Biochemist: The target is a Bacteroidaceae protein with a MAE-28990/MAE-18760-like HEPN domain, possibly shown as that domain alone.

Target: MMIDVKNTFVQRKAEIDEYFYFLNSYQPANANDNLFKILKSNLLIMLYNLIESSISNAIEEIHNNIYSNSISFDSLKREIKSIIISNTKRVNPDKLVLQINDIATDIVKHTFKKDELFSGNVDGKKIREISAKYGFNSDTDYVKTKHGSHLVTIKDKRNDLAHGIFSFTEVGKEYTIQDLEEMKDKTLNYIAEILDNIEYYLLNKEYICVEEHKNIDK

Starting 63-residue minibinder: MKEEIKELAKEVIENAGVSSEEVNELVDAMLEYFGNSNDDRKLRIAILFLQSFLDAVDYARKS

Structure prediction before any mutation:
Amino acid sequence: MMIDVKNTFVQRKAEIDEYFYFLNSYQPANANDNLFKILKSNLLIMLYNLIESSISNAIEEIHNNIYSNSISFDSLKREIKSIIISNTKRVNPDKLVLQINDIATDIVKHTFKKDELFSGNVDGKKIREISAKYGFNSDTDYVKTKHGSHLVTIKDKRNDLAHGIFSFTEVGKEYTIQDLEEMKDKTLNYIAEILDNIEYYLLNKEYICVEEHKNIDK
Amino acid sequence: MKEEIKELAKEVIENAGVSSEEVNELVDAMLEYFGNSNDDRKLRIAILFLQSFLDAVDYARKS
Repeated sequence: MMIDVKNTFVQRKAEIDEYFYFLNSYQPANANDNLFKILKSNLLIMLYNLIESSISNAIEEIHNNIYSNSISFDSLKREIKSIIISNTKRVNPDKLVLQINDIATDIVKHTFKKDELFSGNVDGKKIREISAKYGFNSDTDYVKTKHGSHLVTIKDKRNDLAHGIFSFTEVGKEYTIQDLEEMKDKTLNYIAEILDNIEYYLLNKEYICVEEHKNIDK
Repeated sequence: MKEEIKELAKEVIENAGVSSEEVNELVDAMLEYFGNSNDDRKLRIAILFLQSFLDAVDYARKS
């Protein structure tokens, strides 16, 4: 349910805000305090974890919502049909025929593939690409979110840290607390607005083609 | 919380892969500053740190 996706986001946001509050009150022992640099770089990891989990959970909820509302494959927008078909390419042909003939809505639920959706890297560009494919609104309040402009930096630094290209101290020394606050606030606001846009999309069943809306309005 | 920190630290080290030297140093720094504290806030920060690393490894493995 979309409420579960949003509640998980709120919980992860609260953890990030708690961590930042500690970080903002941290007093380095000296100019070369490596723990301070390590703590700063870890905030970028926490932000990336929230970005990926929130978007992944929300997109999975689109598939779950179509299933739970018993939406027929024929009623779906062409773009949603294309996603489902693309995601079933590796399914055994005999198994695919059974799924299409008997439980087409089960195919929708079971065709969500996280690794095929993201290629393991989520940023503002990827979110806009996904929004175009699924048909939900990706616009956000620029003042509050900077349209997710910080997400590419957060993704890049998570990759740098995860692959050992740069150490935690090397990444951490690049950012002030003010830099991190800006990145945190704008990113959290951006994801919150994307989740709200996906919720609106689900409430209005915007995955259904226009002709079917006049027969399904509730 | 000190028990949970020890468990998380062990999991972080086990999941470090080929880059384990830096991960060992990070875990040691966290245990030294936070792991023996009587301040629950510091213990909580250690948990958040170690858990965020494990979550990031999980996402990287799925990509």

Where is the site?

Structural biologist: On a mostly helical surface, where the binder's second and third helices meet hydrophobic target residues such as F22, I38 and F168, and polar ones such as E18 and N42. All structures and binding changes here are computed, with no measurement to confirm them.

Biochemist: What does M to V at binder position 30 do?

Structural biologist: This mutant is expected to be a stronger binder and becomes the parent sequence. In helix 2, methionine grazes target L35, while valine makes no lasting contact. Any benefit is probably indirect: binder R44 gains a salt bridge to target E15.

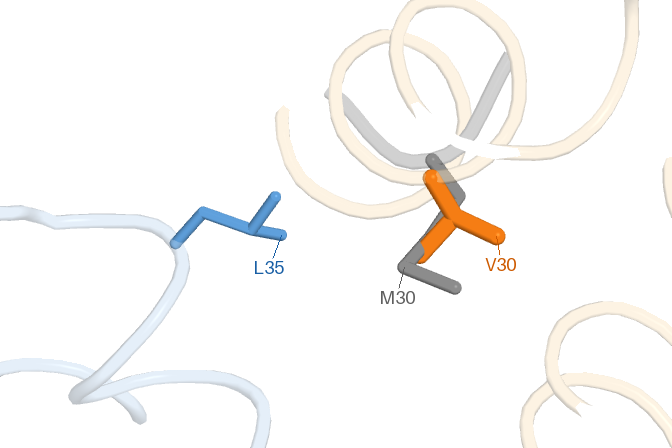
M to V at position 30 near target L35, with the old side chain gray, the new one orange and target residues blue. Here and below, any dashes link polar atoms that lie close in one sampled model; the text goes by what most predictions agree on, which may be fewer bonds.

Biochemist: And Y to W at position 59?

Structural biologist: It is predicted to be tolerated, without gain, so the parent sequence stays. In helix 3, tyrosine lies against target N49 and E52; the larger ring keeps only E52.

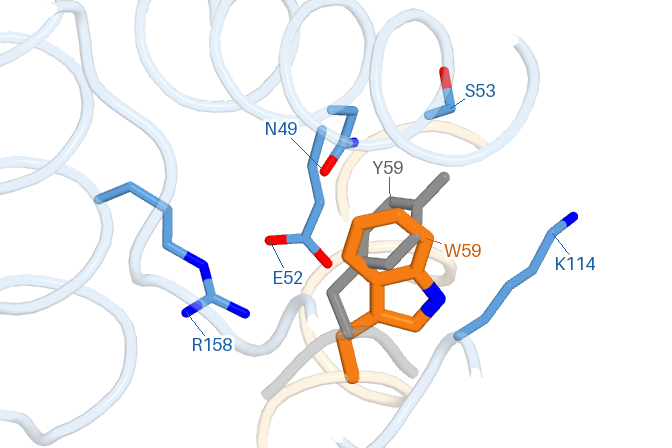
Y to W at position 59, with target N49, E52 and R158.

Biochemist: S to Q at position 52?

Structural biologist: The substitution is predicted to be severely damaging and is dropped. This helix 3 serine hydrogen-bonds to target N42 and, through backbone, N49. The mutant cannot be placed reliably, so its contacts are uncertain.

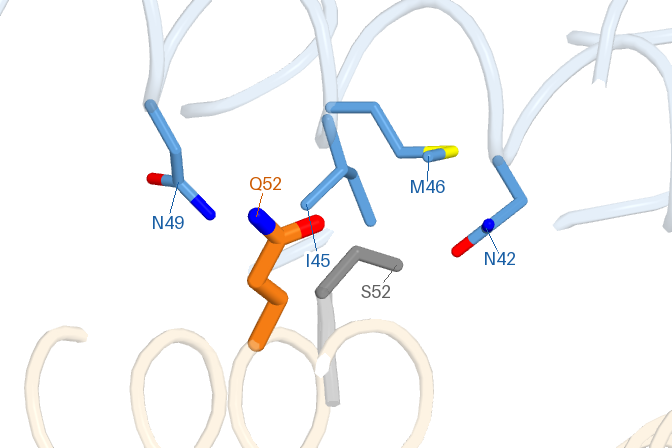
S to Q at position 52, with target N42, M46 and N49.

Biochemist: V to P at position 18?

Structural biologist: Predicted binding is essentially unchanged, and valine stays. This loop residue only brushes target A162, H163 and G164, so proline's lack of steady contact probably costs little.

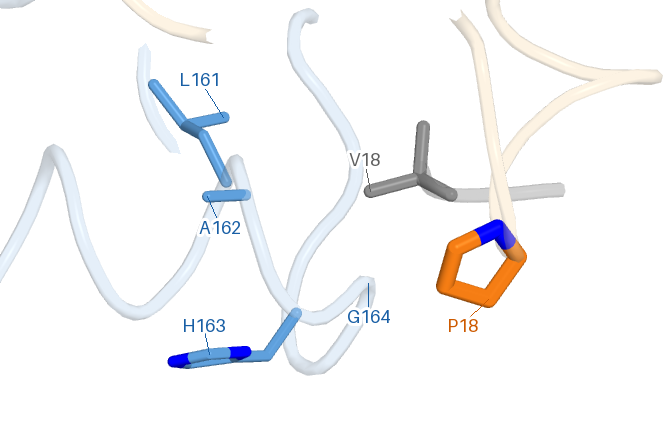
V to P at position 18, near target A162, H163 and G164.

Biochemist: I to F at position 45?

Structural biologist: Expect a much weaker binder, so isoleucine stays. From helix 3 it meets target Y19 and F22. Phenylalanine adds target E18, but binder R44 loses its E15 salt bridge and its packing against E18. The ring may crowd its neighbours.

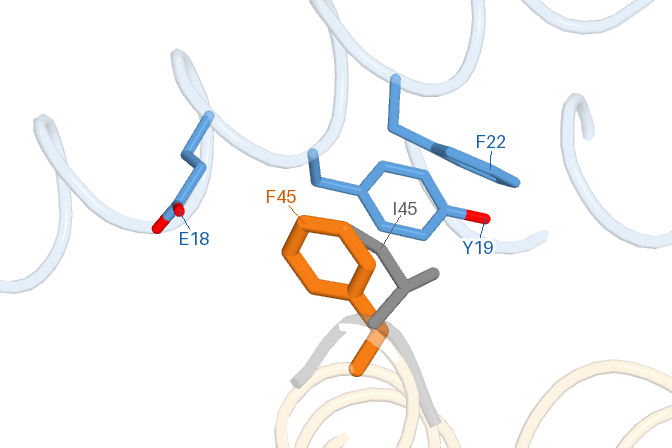
I to F at position 45, with target E18, Y19 and F22.

Biochemist: F to W at position 34?

Structural biologist: That is predicted to be highly damaging and is discarded. The helix 2 phenylalanine rests against target F22 and L39. Tryptophan trades L39 for Y19, which binder L48 loses, suggesting that the larger ring fits poorly.

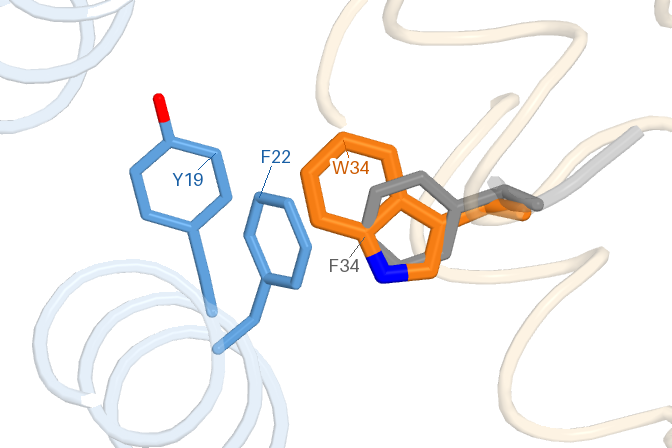
F to W at position 34, with target Y19 and F22 and the old binder overlaid on the new pose.

Biochemist: L to A at position 26?

Structural biologist: It is predicted to be advantageous, giving a new parent sequence. Alanine keeps leucine's contacts with target I38 and F168, while binder F49 gains F168 and binder A56 gains target R158. Less bulk may let helix 2 settle better.

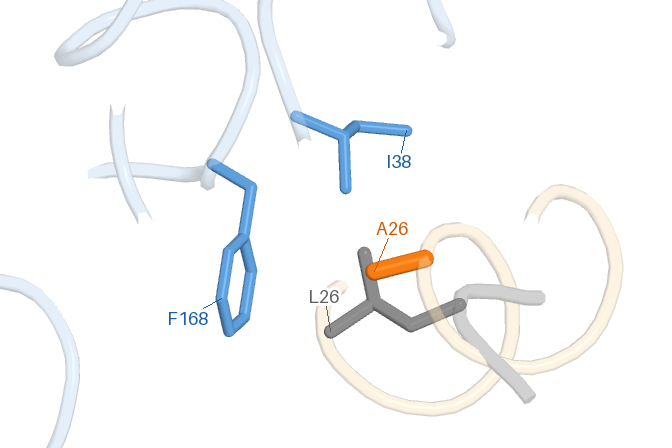
L to A at position 26, with target I38 and F168.

Biochemist: What about S to Q at position 52 in this background?

Structural biologist: The mutant is expected to be a far weaker binder, and serine stays. Glutamine touches target M46 and hydrogen-bonds to N49, but the bond to N42 disappears, perhaps because the longer side chain overshoots it.

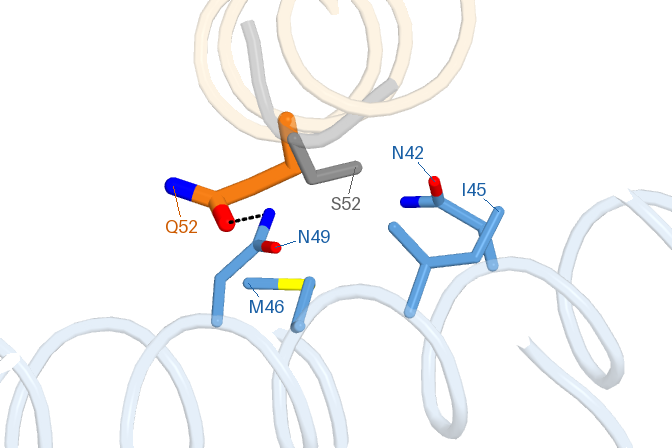
S to Q at position 52, beside target N42, M46 and N49.

Biochemist: A to G at position 29?

Structural biologist: It is predicted to be very damaging and is not kept. Alanine skims target L35 and I38, glycine only L35, and several helix 3 contacts rearrange. So slight a direct loss explains little; glycine's flexibility may destabilize helix 2.

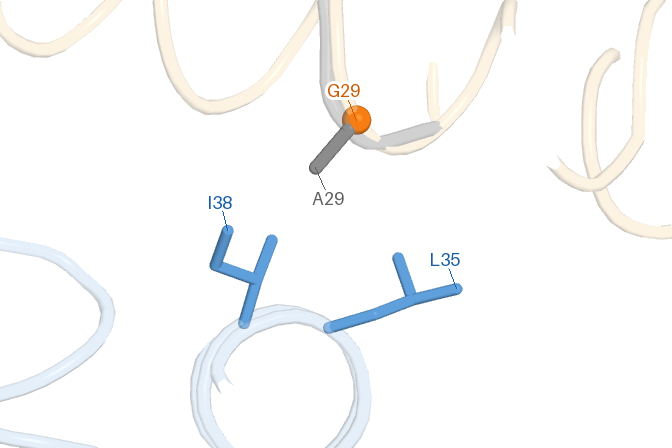
A to G at position 29, near target L35 and I38.

Biochemist: S to R at position 52?

Structural biologist: A much weaker binder is expected, so the parent sequence stands. Arginine forms a salt bridge with target E15, but approaches the like-charged target R12 and gives up the N42 hydrogen bond.

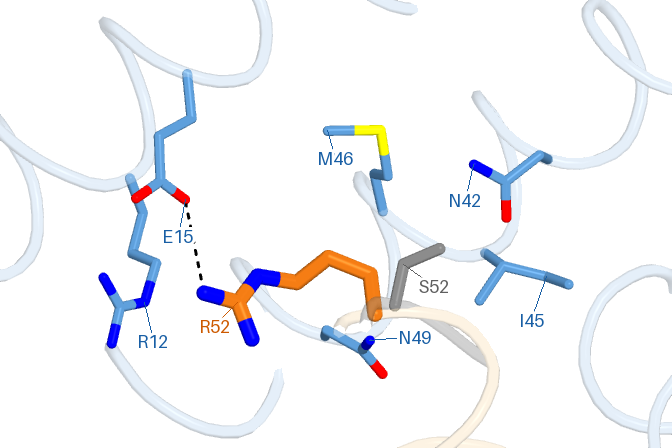
S to R at position 52, with target R12, E15 and N42.

Biochemist: S to P at position 52?

Structural biologist: Proline is predicted to be damaging and is left behind. It touches target M46 but makes neither of serine's hydrogen bonds, and may strain the helix. Losing the N42 bond, as glutamine and arginine do, looks like the shared problem.

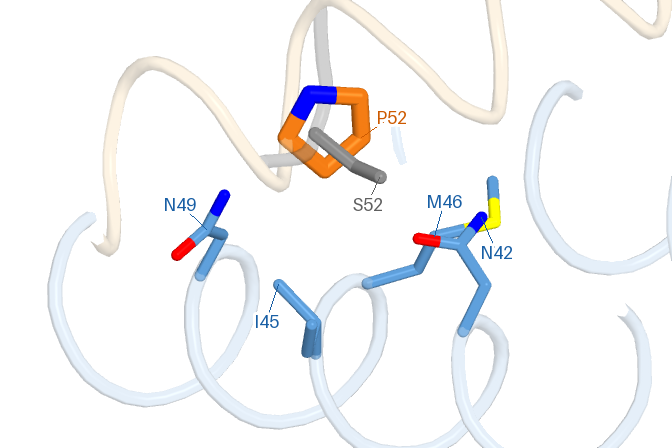
S to P at position 52, with target N42, M46 and N49.

Biochemist: R to N at position 44, with S to H at position 52?

Structural biologist: This mutant is expected to be a weaker binder, and neither substitution is kept. In helix 3, asparagine only grazes target E18, losing arginine's salt bridge. Histidine bonds to target N49 but not N42. Either loss could be responsible.

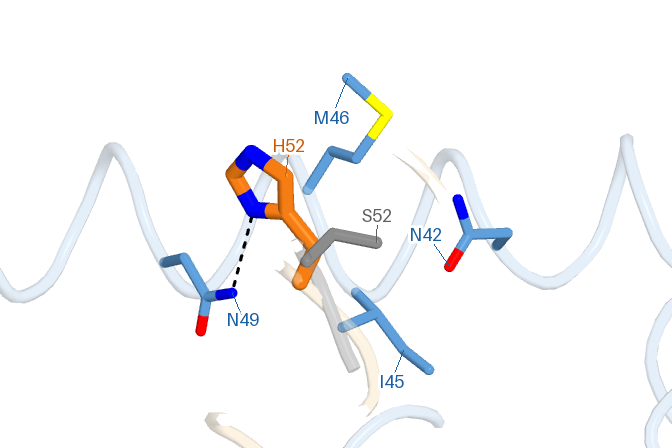
S to H at position 52, with target N42, M46 and N49.

Biochemist: R to Q at position 41, with A to L at position 56?

Structural biologist: The pair is predicted to be advantageous and enters the parent sequence. Both lie in helix 3. Position 41 has no lasting target contact before or after. At 56, alanine meets only target R158, whereas leucine also reaches I45, L161, A162 and F168. Filling that hydrophobic patch is a plausible explanation, though neither substitution appears alone.

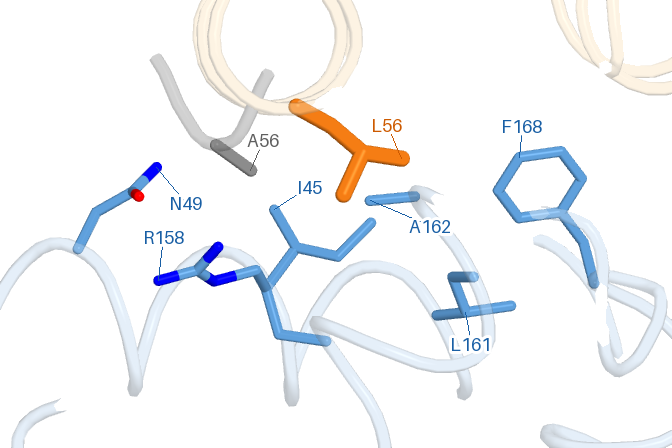
A to L at position 56, with target I45, R158, L161, A162 and F168.

Biochemist: E to T at position 22, with Q to I at position 41?

Structural biologist: Together they are predicted to be tolerated but no better, so neither is adopted. In helix 2, threonine keeps glutamate's contacts with target S167 and F168, while isoleucine merely brushes target F22.

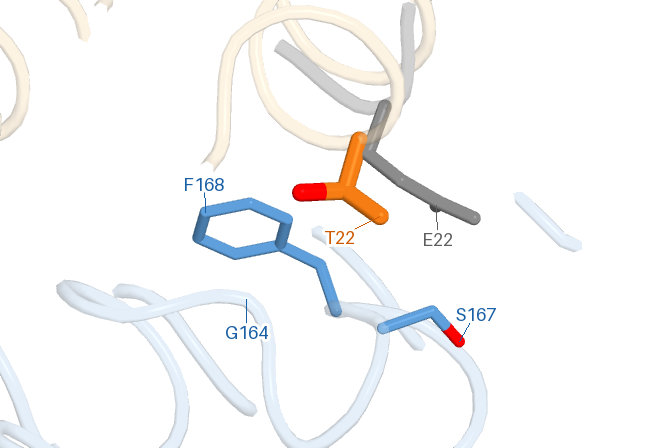
E to T at position 22, with target S167 and F168.

Biochemist: L to F at position 48, with S to Q at position 52?

Structural biologist: The combination is predicted to be strongly damaging and is set aside. In helix 3, phenylalanine adds target E18 and Y19 to leucine's E15 and M46, while glutamine again loses N42. Glutamine alone fares badly in earlier backgrounds, so phenylalanine's effect is unclear.

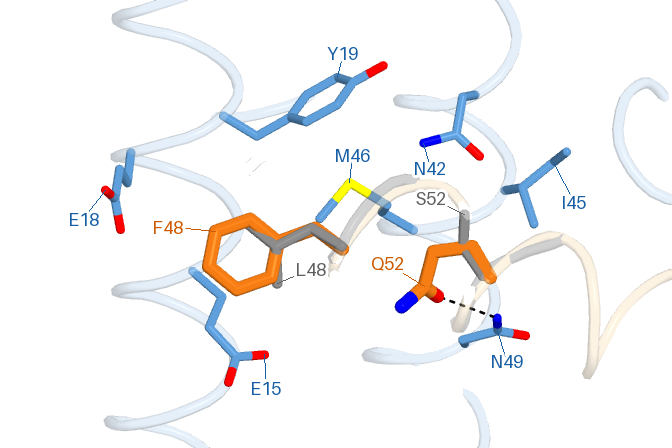
L to F at position 48 and S to Q at position 52, with target E15, Y19, N42 and M46.

Biochemist: Which design comes out best?

Structural biologist: The one with alanine at 26, valine at 30, glutamine at 41 and leucine at 56. It is expected to be a far stronger binder than the start, with a confidently modelled interface.

Final sequence: MKEEIKELAKEVIENAGVSSEEVNEAVDAVLEYFGNSNDDQKLRIAILFLQSFLDLVDYARKS

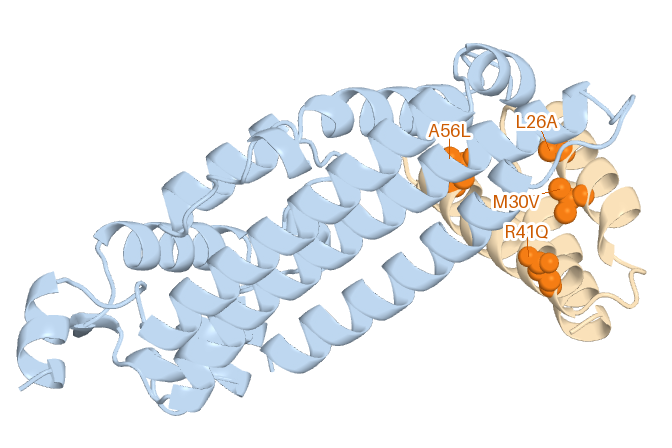
The final complex, with the target pale blue, the binder pale orange and the changed side chains as orange spheres.

Biochemist: What does this target want from a binder?

Structural biologist: The predictions favor a hydrophobic face of carefully sized side chains: binder F34 and I45 against target F22, alanine at 26 beside target I38, and probably leucine at 56 against target L161 and F168. Binder F49 and F53 also contribute contacts, though neither is varied. Among polar contacts, they favor serine at 52 bonding to target N42, and possibly arginine at 44 pairing with target E18. Positions 18, 22, 41 and 59 allow some change. They disfavor larger side chains at 34 and 45, glycine at 29, and replacing the serine at 52.